The target is the Toprim domain of recombination protein RecR from Anaplasma marginale.

Target sequence: SIICVVEELGDLWAFERGRIYSGVYHVLGGALSALSGIGPEDLNLGGIVDRIRTHGVKEVIVATSNDMDGQVTCHYIAQMVKGTDAKVTRLACGIP

Starting minibinder sequence: NRILNFPLAFVDLTFGIKNGEVTKKEIEDFRTSYEAEIPAIAAEFPVKSPENYRKLKRKLQKALDKLYRFLMDLYDAKQAQ

In silico complex, binder last:
Amino acid sequence: SIICVVEELGDLWAFERGRIYSGVYHVLGGALSALSGIGPEDLNLGGIVDRIRTHGVKEVIVATSNDMDGQVTCHYIAQMVKGTDAKVTRLACGIP
Amino acid sequence: NRILNFPLAFVDLTFGIKNGEVTKKEIEDFRTSYEAEIPAIAAEFPVKSPENYRKLKRKLQKALDKLYRFLMDLYDAKQAQ
């Protein structure tokens, strides 16, 4: 049981089209951005921990972009997941 | 990377507040530090005019104000528990 966190619906579609992942997705609706003032309240971050616990998730794959905002977003998610038994895997910068 | 330091500090403060590990002074120090760095951060962007430089600084200040308010609201909520 794995959950893949993506920034946008288009990212989900790319994973589905590529057939590289067949599990459950969590779509954030963007990324944290200090420069744009996009904070945790602006993203669909709530419920990640609840989904992990409810579905017995053992791994969270974070597929946010490899830019500054994506790295910060990944860090935030990793901190959220620390309160659970799940491990965090950041998807490598090979998928734009 | 100077630009990356403030967003990461913001995340660490967010969770530090949730865990009861952060003082009000630390949040105020975050605000003061980021505010002081705005001119240097803005100068790292390829802006084309003095007006665009001023606009960028104002945008960064607005972003800081929003992040600071989020941290303070979170802090106040934790204290009320």

All structures here are computational predictions, and each effect is calculated from the modelled interface rather than measured.

What happens when the starting binder, the first reference, takes the substitution K59W?

The mutant is predicted to destabilize the complex. K59 lies in the binder's third helix and only grazes target residues L35 and S36. With tryptophan there, the binder cannot be placed reliably on the target. A rigid, bulky ring may not fit where a flexible lysine does, though the faint original contact leaves the cause uncertain.

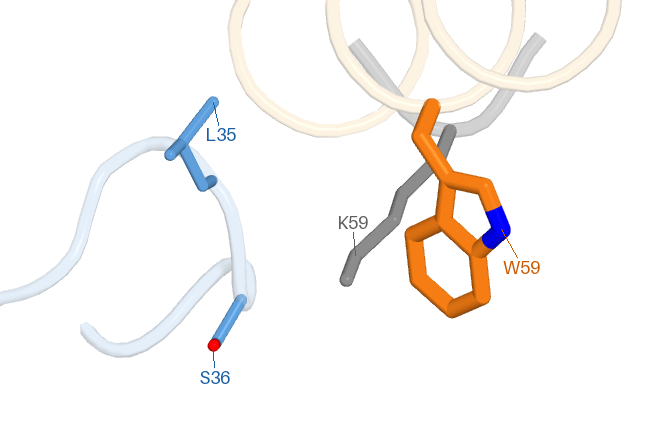
K59W is shown with the old side chain in gray, the new one in orange and target residues L35 and S36 in blue. The close-ups each come from a single predicted structure, whose polar contacts are dashed; the text counts only contacts that most of the models share.

How does F15L, in the binder's first helix, affect the complex?

It is predicted to destabilize it. In the reference, F15 rests against Y76, Q79 and M80 on a target helix, while the mutant has no dependable bound arrangement. Leucine is still hydrophobic, so the loss suggests that this patch needs the size or flat face of the aromatic ring.

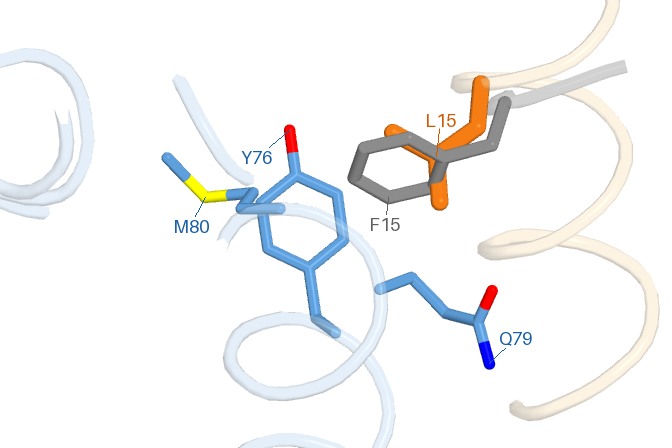
F15L is shown beside target residues Y76, Q79 and M80.

What does L4S do near the start of that binder helix?

Predicted stability stays about the same, and the substitution is not kept. Serine touches target M68 just as leucine does, and binder L67 picks up a contact with target G37. Since a small polar residue serves about equally well, leucine's hydrophobic bulk seems to add little here.

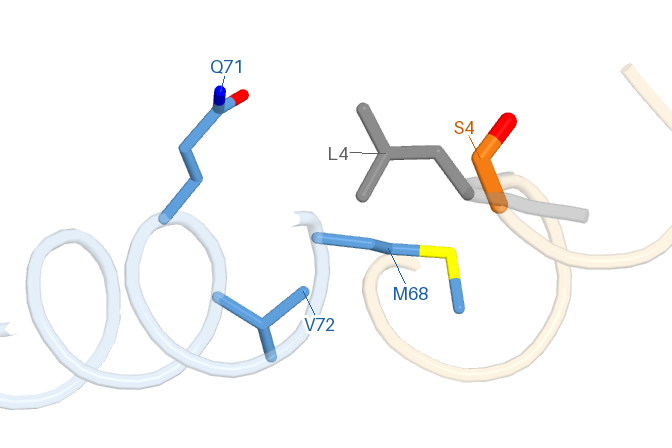
L4S appears with target residues M68, Q71 and V72.

Does R69G, in the binder's third helix, make a difference?

The complex is predicted to be essentially as stable as before, so the reference stands. Neither arginine nor glycine makes a lasting contact with the target. Glycine can weaken a helix, but no such cost is evident at the interface.

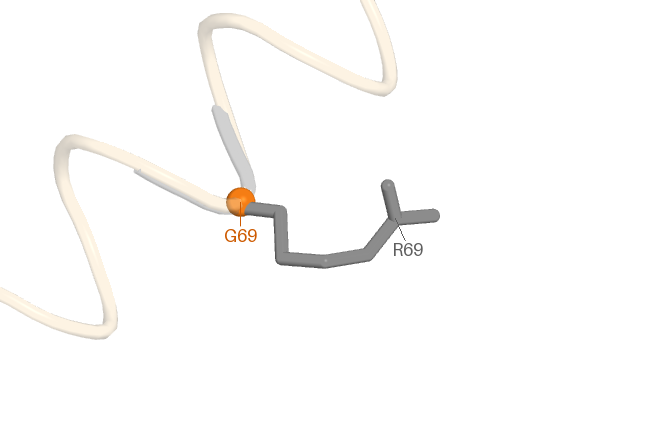
R69G is shown with no target residue near enough to be drawn.

What follows from T14M in the binder's first helix?

Destabilization is predicted. T14 sits against target Y76, and with methionine the model no longer settles on a trustworthy placement of the binder. One possible reason is that the space beside the tyrosine suits a short side chain and cannot accommodate a longer one.

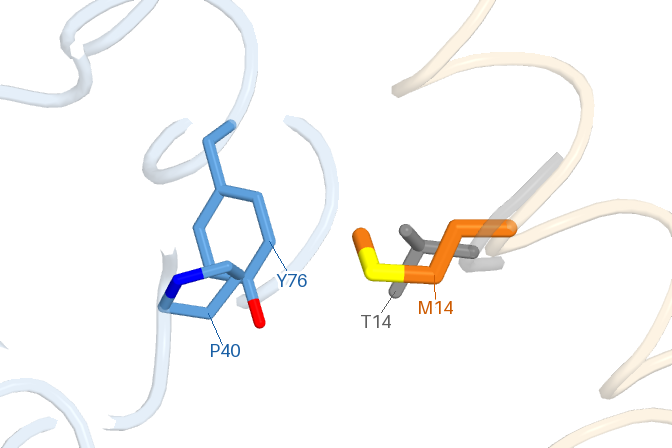
T14M is shown near target residues P40 and Y76.

How does the binder fare with F70K in its third helix?

The mutant is predicted to be roughly neutral and is not carried forward. F70 lies against target P40 and E41, whereas lysine forms a salt bridge to E41. Elsewhere, binder K59 gains contact with target L35, but binder T14 loses target Y76, and binder K66 loses both its packing against G37 and its salt bridge to D42 on the target. The gains and losses may simply cancel.

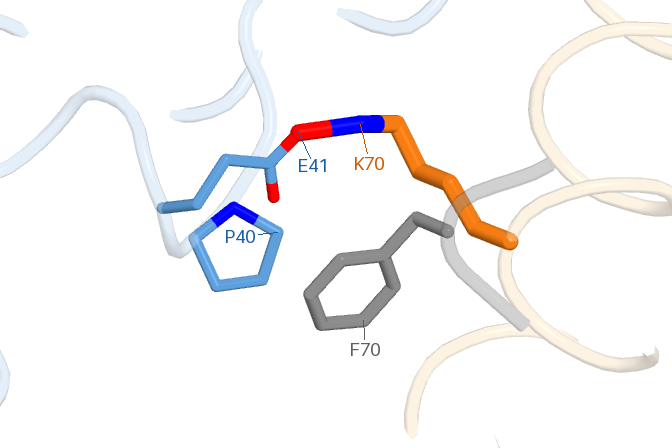
F70K appears beside target residues P40 and E41.

What is the effect of L8F in the binder's first helix?

L8F is predicted to stabilize the complex, and this mutant becomes the reference. Leucine touches target V72 and H75. Phenylalanine keeps those contacts and also reaches M68 and Q71, farther along the same face of the target helix. The broader coverage probably explains the gain, which comes even though binder K66 stops packing against target G37.

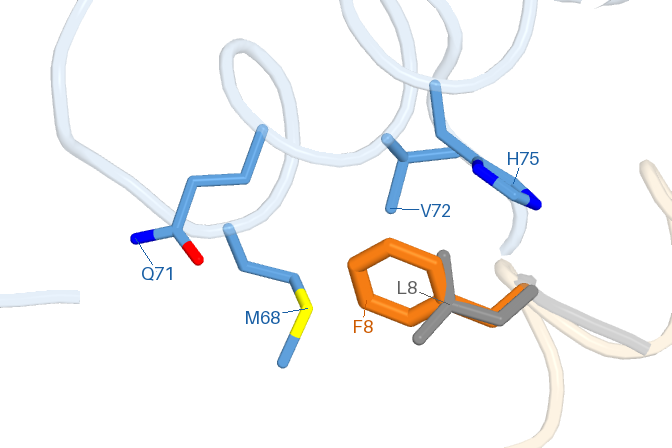
L8F is shown with target residues M68, Q71, V72 and H75.

With F8 in place, what does F15V do?

It is predicted to destabilize the complex severely. The reference holds the F15 ring against target Y76, Q79 and M80, but the valine mutant yields no reliable docked structure. Valine is probably too short to span this patch, and its branching next to the backbone also makes it less suited to a helix.

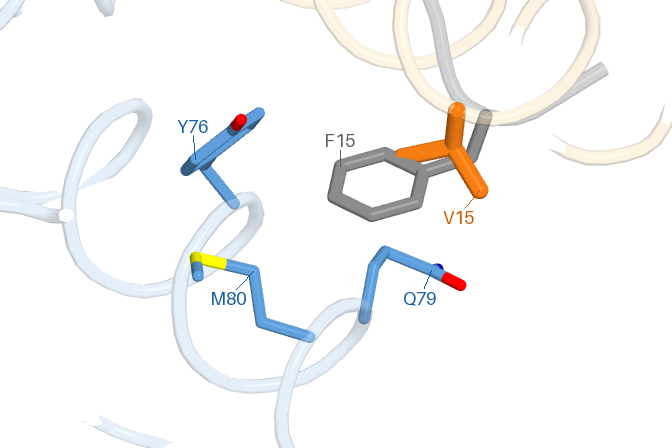
F15V is shown beside target residues Y76, Q79 and M80.

And how does F15L behave in the binder that carries F8?

A large destabilization is predicted. Once again, removing the ring that meets target Y76, Q79 and M80 leaves the binder's position uncertain. The phenylalanine at binder position 8 apparently cannot make up for the one at 15, which covers a different stretch of the target helix.

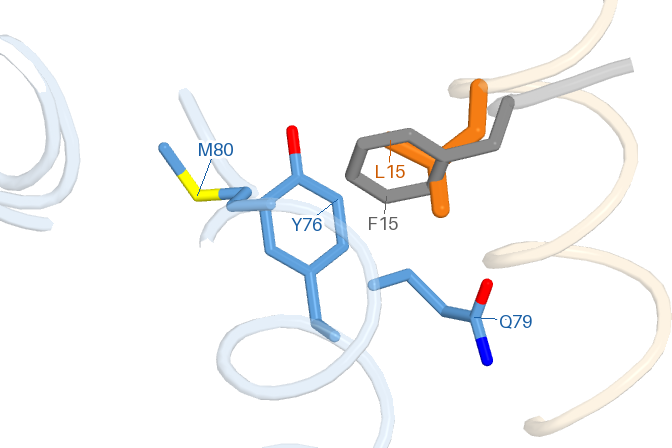
F15L appears with target residues Y76, Q79 and M80.

What happens when binder position 8 changes again, with F8I?

The substitution is predicted to destabilize the complex, so F8 stays. Isoleucine keeps the contact with target H75 but loses M68, Q71 and V72. Together with the earlier leucine, it suggests that hydrophobic character is only part of what counts here, and that the ring's longer reach is useful.

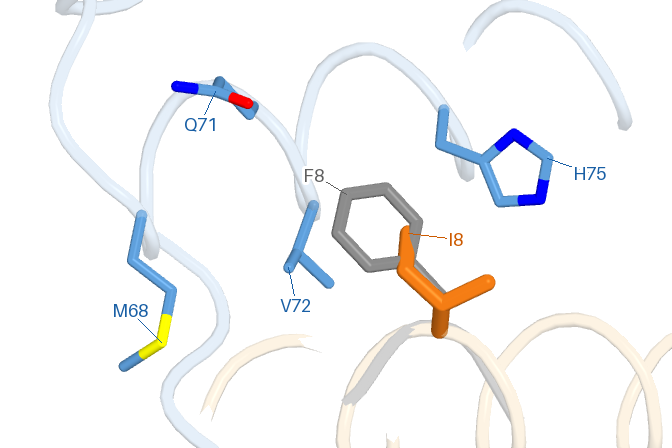
F8I is shown with target residues M68, Q71, V72 and H75.

How does F15I compare with the reference?

This mutant is predicted to destabilize the complex. Isoleucine still meets target Y76 and Q79 but no longer touches M80, and a new hydrogen bond from binder K18 to target Y76 does not make up the difference. Leucine, valine and isoleucine all fall short of phenylalanine, which points to a preference for a broad aromatic surface at this position.

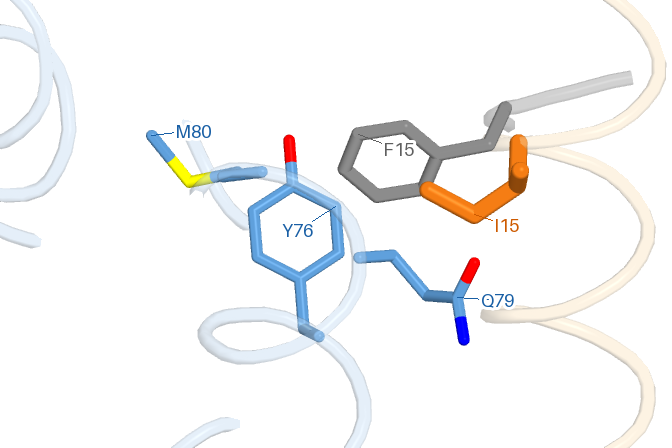
F15I is shown near target residues Y76, Q79 and M80.

What comes of adding a hydroxyl to the binder through F70Y?

Little changes in predicted stability, and F70 is retained. Tyrosine lies against target P40 and E41 as phenylalanine does, with no new hydrogen bond to the target, while binder T14 loses its contact with target Y76. As lysine is also tolerated, position 70 appears open to quite different chemistries.

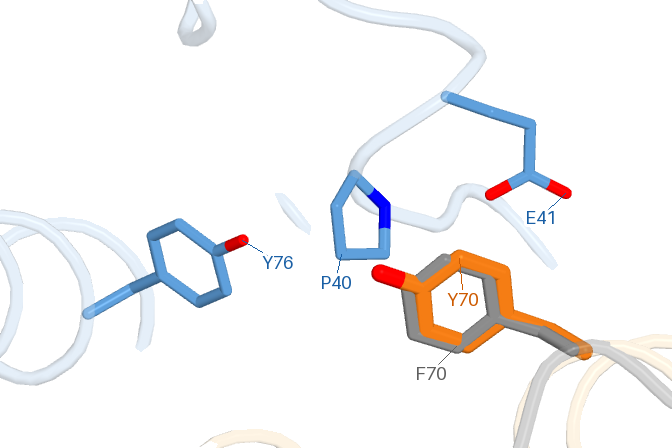
F70Y appears with target residues P40, E41 and Y76.

Does L4V alter the complex?

It is predicted neither to stabilize nor to destabilize it appreciably, and the reference is unchanged. Valine preserves leucine's contact with target M68. This agrees with the serine mutant, suggesting that the contact places few demands on the side chain that makes it.

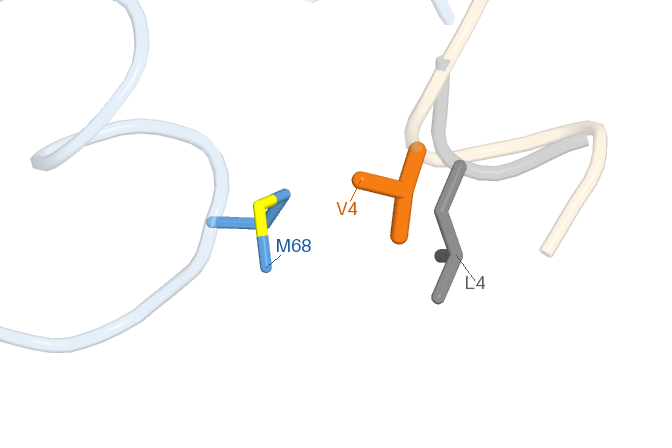
L4V is shown beside target residue M68.

What about L60S, in the binder's third helix?

The prediction is a destabilized complex. L60 nestles against L35 in a target loop, whereas serine has no persistent contact with the target. A small polar side chain presumably leaves the target's leucine less well covered, giving up a favorable pairing of hydrophobic surfaces.

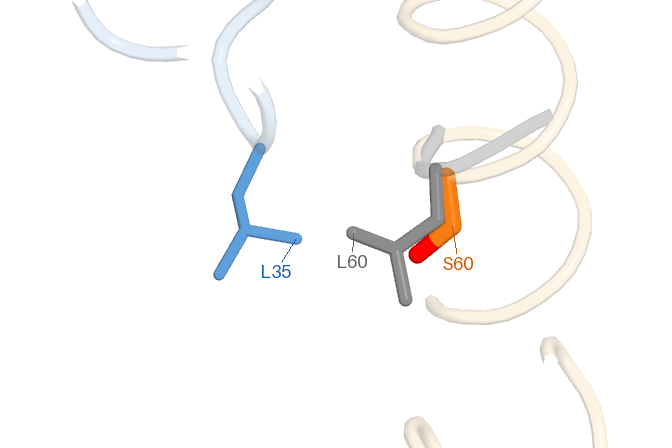
L60S is shown next to target residue L35.

How does P7A, in the binder's first helix, turn out?

It is predicted to stabilize the complex greatly, making P7A/L8F the reference. Proline touches target A34 and V72, and alanine keeps only V72. Binder I3 now reaches target A34, while binder Y34 loses a hydrogen bond to the backbone of that same alanine. These contacts alone do not explain so large a gain. Proline lacks the backbone NH used in helical hydrogen bonding, whereas alanine strongly favors helices, so the first helix may now take a shape that sits better on the target.

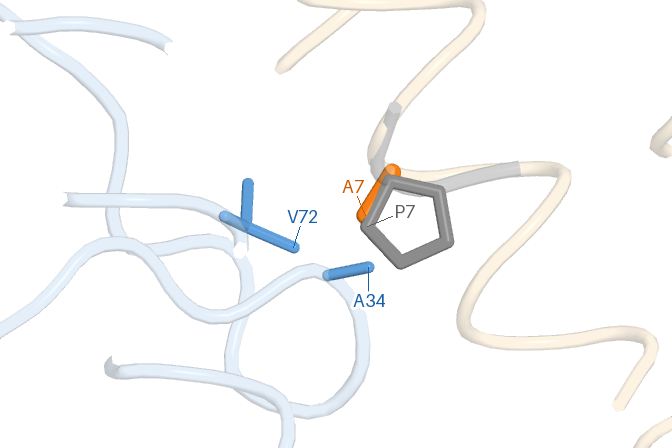
P7A appears with target residues A34 and V72.

What does I3L do, about one helical turn earlier?

I3L is predicted to stabilize the complex and joins P7A/L8F in the reference. Isoleucine contacts target A34 and M68, while leucine keeps A34 and trades M68 for L35. The side chains are the same size but branch at different points, so leucine may fit the target loop more closely. Its greater preference for helices could also help.

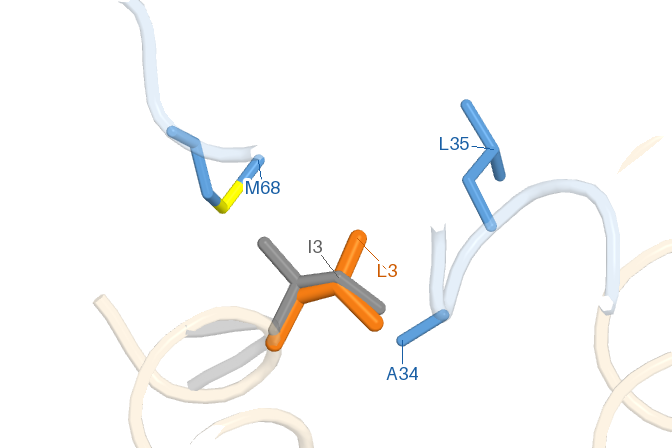
I3L is shown with target residues A34, L35 and M68.

What is the result of K66Y in the binder's third helix?

The mutant is predicted to destabilize the complex sharply. K66 donates a hydrogen bond to the backbone of target G37 and forms a salt bridge with target D42. Tyrosine makes neither and instead leans on target G39. Binder L3 and L67 also lose target A34, and L67 loses G37. The lysine's flexible, positively charged side chain seems to secure this loop in a way that supports the surrounding packing.

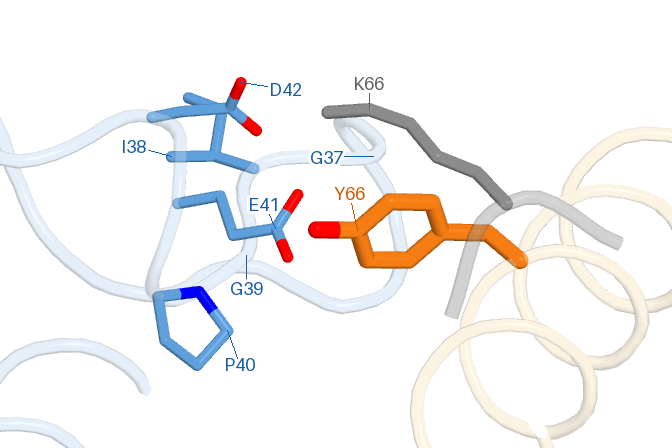
K66Y is shown along the target stretch from G37 to D42, including G39.

How does the binder respond to L3S?

Strong destabilization of the complex is predicted, and L3 is kept. Serine still touches target L35 but loses A34, and binder K59 also parts from L35. Unlike neighboring position 4, which accepts serine, position 3 appears to need a substantial hydrophobic side chain to cover the nonpolar part of the loop.

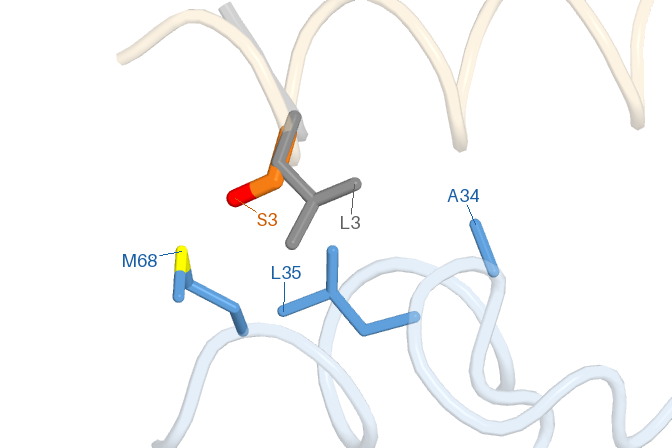
L3S appears beside target residues A34, L35 and M68.

Which design comes out best overall?

It is I3L/P7A/L8F, which is predicted to form a far more stable complex than the starting binder, with an interface modelled at high confidence.

Final sequence: NRLLNFAFAFVDLTFGIKNGEVTKKEIEDFRTSYEAEIPAIAAEFPVKSPENYRKLKRKLQKALDKLYRFLMDLYDAKQAQ

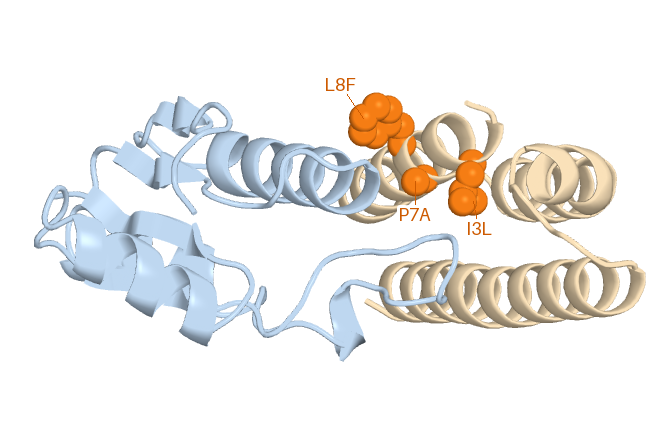
The whole final complex is shown with the target in pale blue, the binder in pale orange and the side chains of I3L/P7A/L8F as orange spheres.

What does this target want from a binder?

The predictions favor aromatic and hydrophobic coverage of the target's helical face from M68 to M80. On the binder, this means F15 against target Y76, Q79 and M80, and phenylalanine over leucine or isoleucine at position 8, although in the final model F8 retains only its contact with target H75. Alanine is much preferred to proline at position 7, facing target V72. Binder V11 meets target H75 and Y76, binder D12 hydrogen bonds to H75, and binder F10 rests on target P40, but no mutant tests these positions.

Along the target stretch from A34 to D42, the predictions favor binder leucines at position 3, covering A34 and L35, and at position 60, covering L35. They also favor a lysine at 66 to engage the target's G37 backbone and D42. Binder positions 4, 69 and 70 tolerate the alternatives tried. The choices to avoid, according to the models, are smaller aliphatic residues at 15, serine at 3 or 60, proline at 7, methionine at 14, tryptophan at 59 and tyrosine at 66.